# Side-chain substitutions in a minibinder for fatty acid synthase subunit Lsd1

The target is the fatty acid synthase alpha subunit Lsd1.

Target sequence: MSQQADSEKVALEYLAQQQAQSLVRQTGIGVDIELIADINIENETFIERNFTAAEQEYCWARPNPHASFAGKWCAKEAVIKAVSSADLEHEKVWVKGSAAPLIDIEITIGASGAPMVVLHGEAKEAVEKTGVTQIKVSISHIDKFAIATAIANMW

Starting binder: DDNDNVAVAVARDPDGKELIVIMTVNPFVVIILIQYGDKFLIIRITPNGIQHYRSDDKDFFDDFDDDDDQ

Every structure and outcome here is a computed prediction, and none is a laboratory measurement.

## 1. Asp69→Tyr

Binder Asp69, in the C-terminal loop, lies against target Tyr58 and Ser68 and hydrogen-bonds to the serine. With tyrosine there, the mutant is far less likely to bind, by the model, and the starting design remains the running best. No reliable placement on the target emerges. A bulky ring may be unable to reproduce the short carboxylate's polar contact.

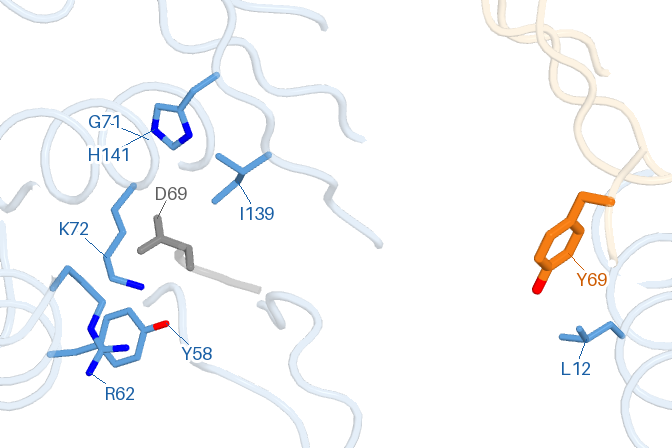
Asp69→Tyr on the earlier pose near target Tyr58, Arg62 and His141, with the old side chain gray, the new one orange and target residues blue. Throughout, dashed lines are the polar contacts of just the one model drawn; the text follows the consensus of the predictions, so the two can differ.

## 2. Ala7→Thr, Val25→Ala, Ile34→Thr and Tyr36→Asp

These substitutions span binder strands 1 to 3. Ala7 rests on target Ile29, Gly30 and Val31, Val25 meets Ile29, and Ile34 grazes Ile142 and Ile147. Tyr36 covers target Ile142, Asp143 and Phe145, hydrogen-bonding to Asp143.

The modelled interaction gets much weaker, and the set is dropped. The complex has no dependable arrangement. Lost nonpolar surface or a new negative charge near target Asp143 could contribute, but the effects cannot be separated.

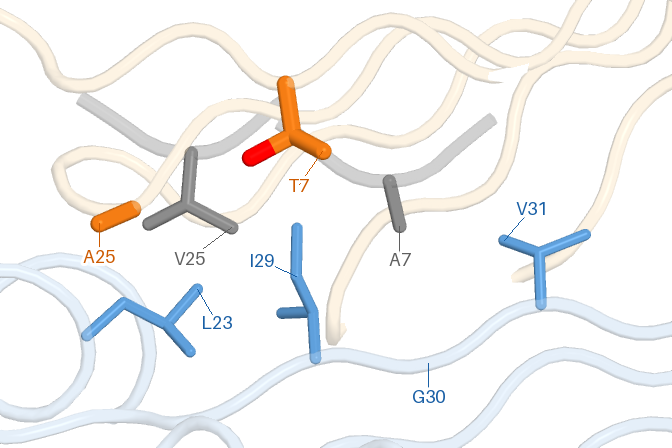
Ala7→Thr and Val25→Ala on the earlier pose, with target Ile29, Gly30 and Val31.

## 3. Phe28→Leu

Binder Phe28 sits in a loop and makes no lasting contact with the target. By the model, the leucine mutant is much less likely to bind, so phenylalanine stays. The binder's position becomes uncertain, which the contacts do not explain.

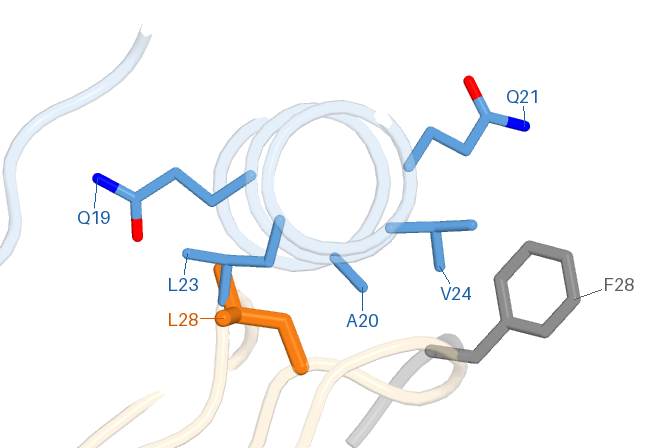
Phe28→Leu on the earlier pose, near target Ala20, Leu23 and Val24.

## 4. Asn5→Lys

Early in binder strand 1, Asn5 only brushes target Thr27 and Ile29. Lysine makes the modelled interaction stronger, and this mutant becomes the running best.

The binder shifts, and Lys5 hydrogen-bonds to the backbone of target Thr27 while lying against Ile29. Its length probably helps: the methylene groups can cover a nonpolar side chain while the amino group reaches a polar partner.

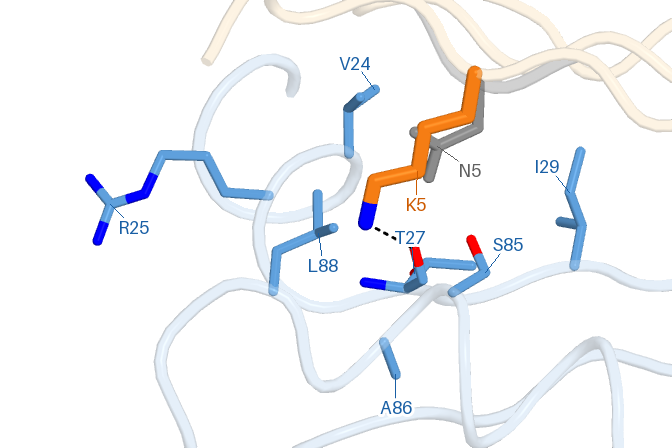
Asn5→Lys beside target Thr27 and Ile29.

## 5. Ala9→Met

Further along strand 1, binder Ala9 nestles against target Val31, Asp32 and Ile33. The modelled interaction weakens with methionine, and alanine is kept.

In a shifted pose, Met9 touches target Glu8 and Lys9 instead. Binder Ile34 gains contact with target Ile147, but binder Ala7 loses target Gly30. The original site seems too tight for a long side chain.

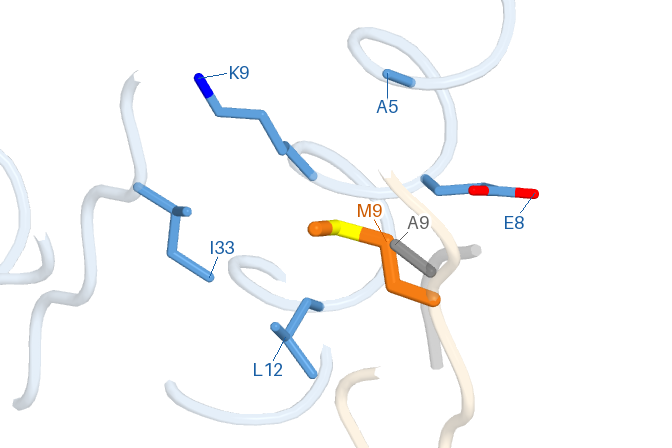
Ala9→Met near target Glu8, Lys9 and Ile33, with the old binder laid onto the new pose.

## 6. Asp13→His, Asp15→Met, Phe61→Trp and Phe64→Tyr

Binder Asp13, on strand 1, touches target Phe145 and lies near the like-charged Asp143. In the binder's loops, Asp15 forms a salt bridge with target Lys144, Phe61 meets Ile142, and Phe64 meets Ser140.

This combination is far less likely to bind, by the model, and is discarded. No trustworthy pose is found. Removing two charges and enlarging two rings at once leaves the cause open.

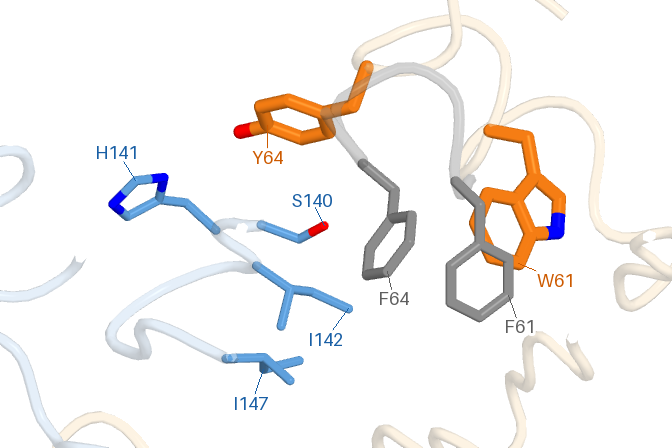
Phe64→Tyr and Phe61→Trp on the earlier pose, with target Ser140, His141, Ile142 and Ile147.

## 7. Val10→Tyr

Binder Val10, on strand 1, just skims target Ile33. Tyrosine leaves the modelled interaction about the same and is not adopted.

The ring also only skims Ile33, although binder Asp65 gains a hydrogen bond to target Ser138. Side chains alternate sides along a strand, so position 10 probably points away from the surface that Ala9 meets.

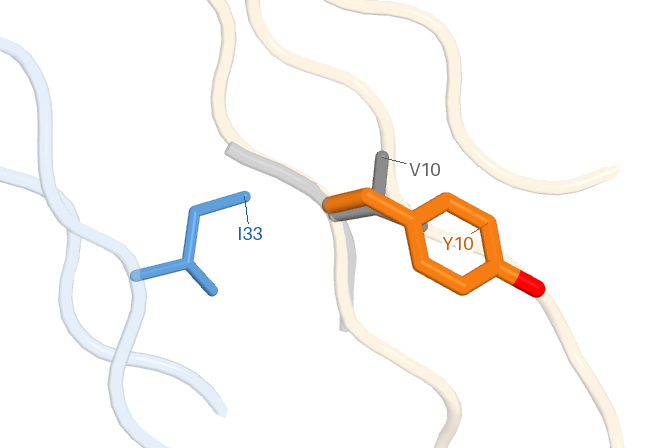
Val10→Tyr beside target Ile33.

## 8. Phe28→His

Loop residue Phe28 of the binder still has no regular partner on the target. The histidine mutant is about as likely to bind, by the model, and the running best stands.

His28 finds no partner either. A flat ring might preserve the loop better than leucine does, but leucine was tested without Lys5, so the comparison is imperfect.

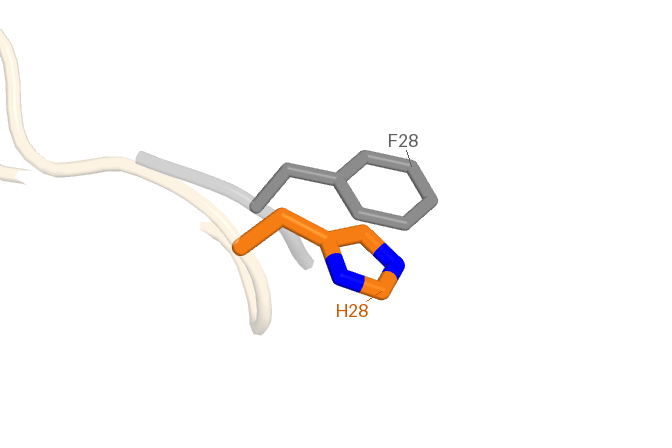
Phe28→His with the old binder laid onto the new pose and no target residue close enough to draw.

## 9. Ile22→Thr

Binder Ile22 lies on strand 2, without sustained target contact. With threonine, the modelled interaction gets stronger, and the substitution joins Lys5 in the running best.

Thr22 makes no steady contact either, and the salt bridge from binder Asp15 to target Lys144 disappears. The contacts do not account for the gain, which may arise within the binder's own fold.

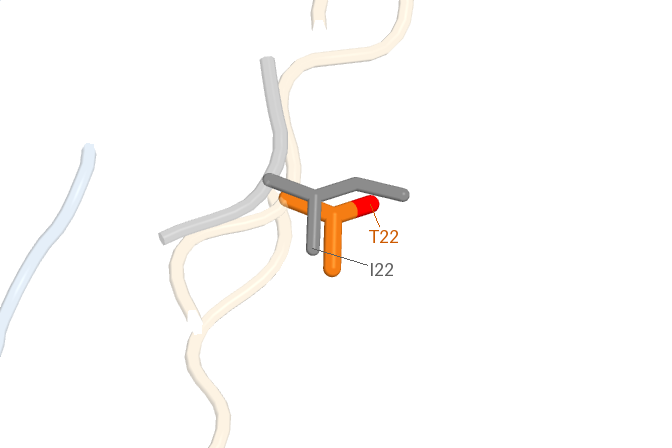
Ile22→Thr, with no target residue close enough to draw.

## 10. Ala7→Leu, Met23→Trp, Ile43→Leu and Ile50→Lys

Binder Ala7 sits on target Ile29, Gly30 and Val31, and binder Met23, on strand 2, reaches target Val31, Thr149 and Ile151. Ile43 and Ile50, on binder strands 4 and 5, have no consistent target contact.

The modelled interaction becomes far weaker, and none of the four is kept. The model cannot place the binder with confidence. Crowding at positions 7 and 23 is plausible, as is a disturbed fold.

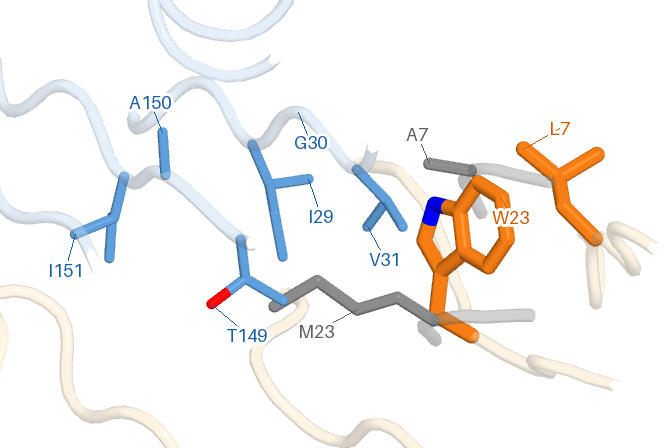
Met23→Trp and Ala7→Leu with target Ile29, Gly30, Val31, Thr149 and Ile151.

## 11. Ala11→Lys

On strand 1, binder Ala11 contacts target Ile33 and Phe145. By the model, lysine makes binding neither more nor less likely, so the running best keeps alanine.

The binder adopts a different pose, in which Lys11 touches Ile33 but not Phe145. A long, flexible side chain appears tolerable here.

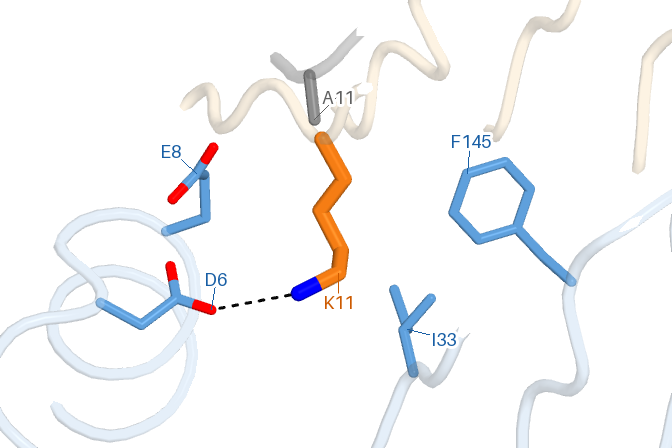
Ala11→Lys near target Glu8, Ile33 and Phe145, with the old binder laid onto the new pose.

## 12. Val10→Thr

This substitution puts a hydroxyl on binder position 10, where valine makes glancing contact with target Ile33. The modelled interaction is essentially unchanged, and valine stays. Despite a shift in pose, Thr10 makes the same faint contact, suggesting that polarity matters little here.

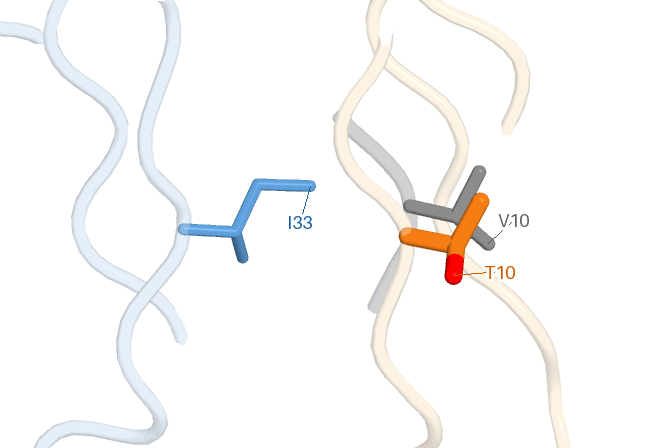
Val10→Thr beside target Ile33.

## 13. Ala9→Thr

Threonine adds a branch at binder Ala9, which fits against target Val31, Asp32 and Ile33. The mutant is less likely to bind, by the model, and is set aside.

The binder sits differently, and Thr9 has no stable target contact. Together with the methionine result, this suggests there is room for little more than a methyl group.

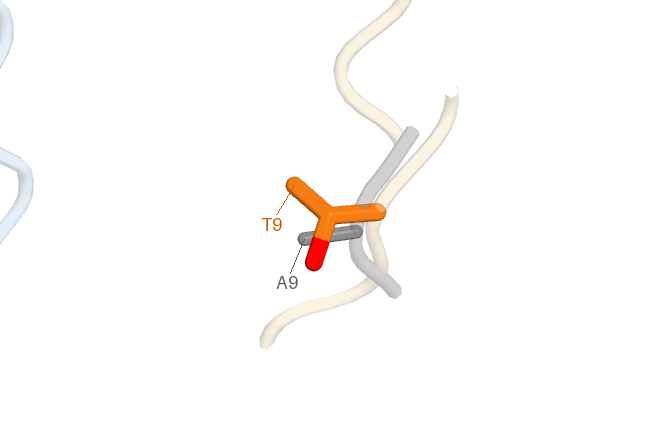
Ala9→Thr with the old binder laid onto the new pose and no target residue close enough to draw.

## 14. Phe64→Asp

In the binder's C-terminal loop, Phe64 leans on target Ser140. The modelled interaction holds roughly level with aspartate, which is not carried forward.

The pose shifts, Asp64 touches target His141, and binder Asp15 regains its salt bridge with target Lys144. The ring seems dispensable, or else the new contacts offset its loss.

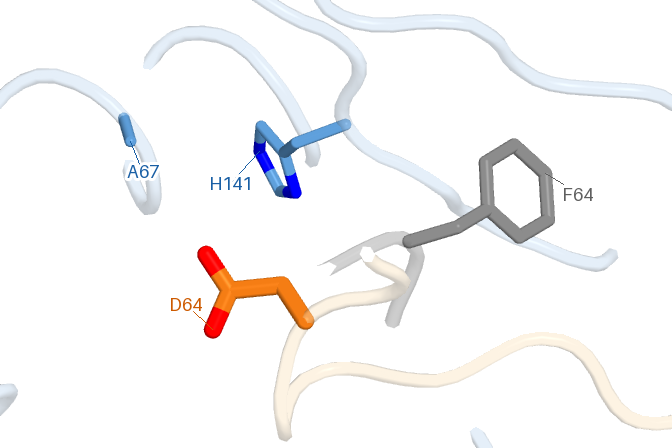
Phe64→Asp near target Ala67 and His141, with the old binder laid onto the new pose.

## 15. Ala11→Lys, Asp59→Gly, Phe60→Leu and Asp66→Phe

Binder Ala11 touches target Ile33 and Phe145. In the binder's C-terminal loop, Phe60 lies on target Ile142 and Asp143, while Asp59 and Asp66 have no steady partners. The mutant is more likely to bind, by the model, and all four substitutions enter the running best.

Lys11 keeps both of alanine's contacts, Leu60 retains Ile142, and Gly59 stays unengaged. Phe66 forms hydrogen bonds involving the backbone with target Ser138 and Ile139, the latter backbone to backbone. Binder Asp15 again pairs with target Lys144.

Since Lys11 alone made no difference, the loop may be settling better along the target strand, though no single substitution can take the credit.

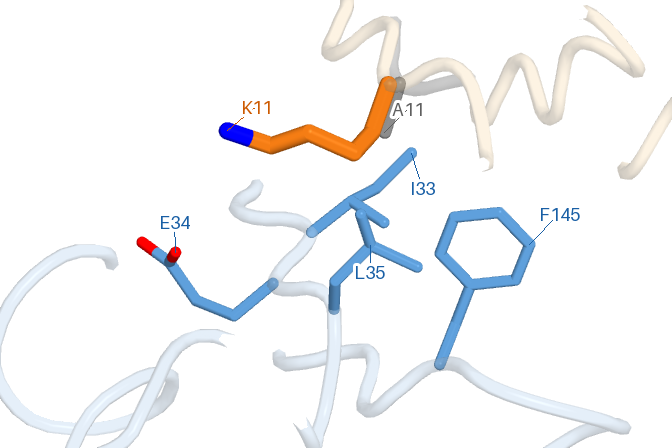
Ala11→Lys with target Ile33, Glu34, Leu35 and Phe145.

## 16. Val10→Tyr, Lys17→Tyr, Ile20→Phe and Met23→Val

Binder Val10 and Ile20 graze target Ile33, and binder Lys17 grazes target Phe145. Met23, on strand 2 with Lys17 and Ile20, spans target Ile29, Val31, Thr149 and Ile151.

A much weaker modelled interaction results, leaving the running best in place. No credible pose remains. Tyr10 was tolerated earlier, and shortening Met23 threatens the most contact, but the two new rings on strand 2 could also matter.

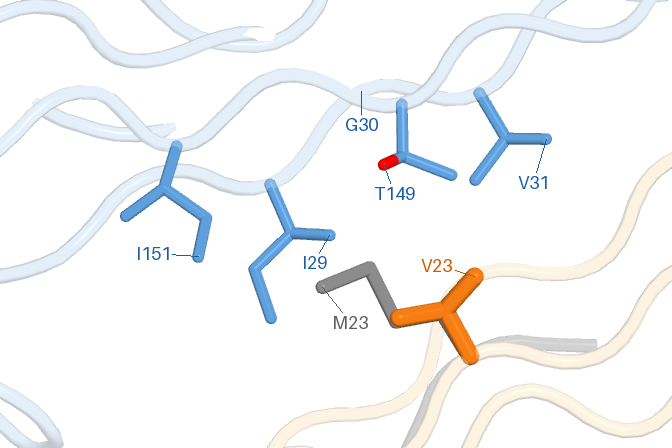
Met23→Val with target Ile29, Val31, Thr149 and Ile151.

## 17. Met23→Leu

Here binder Met23 changes alone, at its site among target Ile29, Val31, Thr149 and Ile151. Leucine weakens the modelled interaction, so methionine is retained.

The pose changes, and Leu23 holds none of those contacts. Both residues are nonpolar and similar in size, so methionine's unbranched, flexible reach is probably what suits this patch.

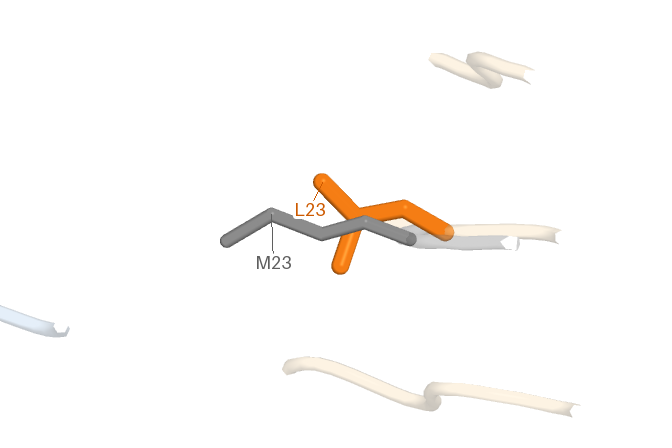
Met23→Leu with the old binder laid onto the new pose and no target residue close enough to draw.

## 18. Val10→Thr

Threonine is now tested in the current running best, where binder Val10 still just brushes target Ile33. Binding is about equally likely, by the model, and valine remains. Thr10 keeps that marginal contact, as expected of a largely outward-facing position.

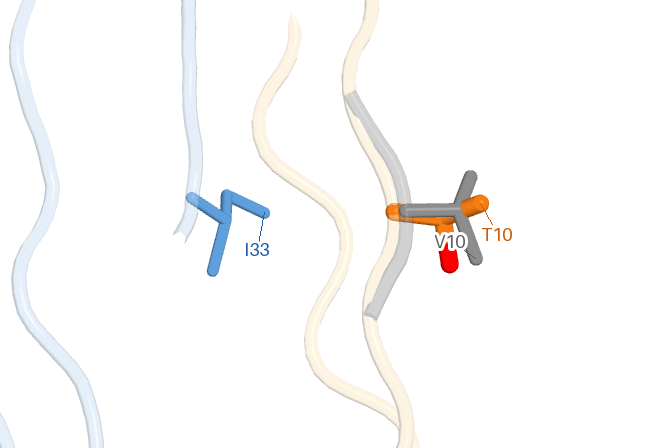
Val10→Thr next to target Ile33.

## 19. Leu33→Asn

Binder Leu33, on strand 3, has no persistent contact with the target. The asparagine mutant is less likely to bind, by the model, and is not kept.

Asn33 also lacks target contact, yet the binder takes a different pose. The effect is presumably indirect, perhaps because a polar amide unsettles the binder's internal packing.

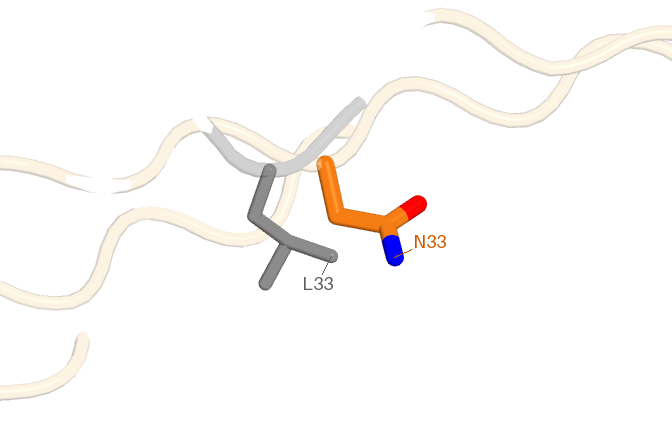
Leu33→Asn, with no target residue close enough to draw.

## What the predictions favor

The best design overall is mutant 15, carrying Asn5→Lys, Ala11→Lys, Ile22→Thr, Asp59→Gly, Phe60→Leu and Asp66→Phe. It is far more likely to bind than the starting design, by the model, and its interface is predicted with confidence.

Final binder: DDNDKVAVAVKRDPDGKELIVTMTVNPFVVIILIQYGDKFLIIRITPNGIQHYRSDDKGLFDDFDFDDDQ

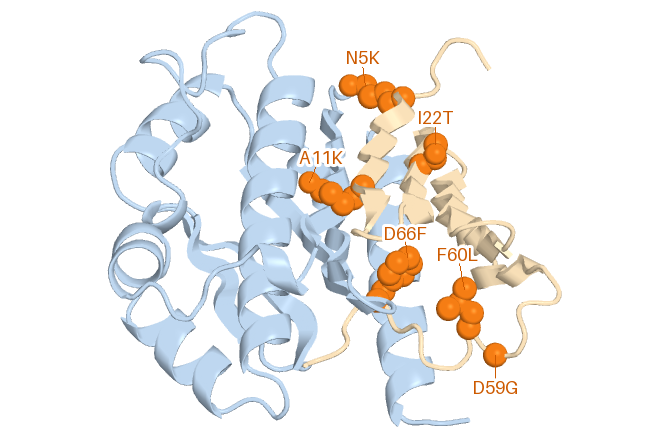
The whole final complex, with the target pale blue, the binder pale orange and side chains that differ from the start as orange spheres.

The predictions favor a close fit along the target strand from Ile29 to Ile33. Binder position 9 prefers alanine, and position 7 probably does too, although it was changed only in combinations. At position 5, lysine can both cover target Ile29 and reach the Thr27 backbone.

Binder Leu19, Val21, Met23 and Val25 supply nonpolar cover for target Ile29, Val31, Ile33, Phe145, Ile147, Thr149 and Ile151. Of these binder residues only Met23 was varied alone, and its flexible chain is favored over leucine.

Around this core, binder Tyr36 hydrogen-bonds to target Asp143, while binder Asp13 and Asp15 pair with target Lys144, though the Asp15 bridge does not track the outcomes. The binder's C-terminal loop offers nonpolar Leu60 and Phe61 to target Ile142, hydrogen bonds along target Ser138 to His141, and a short, polar Asp69 to target Tyr58.

Binder positions 10, 11 and 64 tolerate some variety. The predictions argue against extra bulk at 9, leucine at 23 and tyrosine at 69. They also disfavor leucine at 28 and asparagine at 33, so a binder residue with no steady target contact should not be assumed free to change.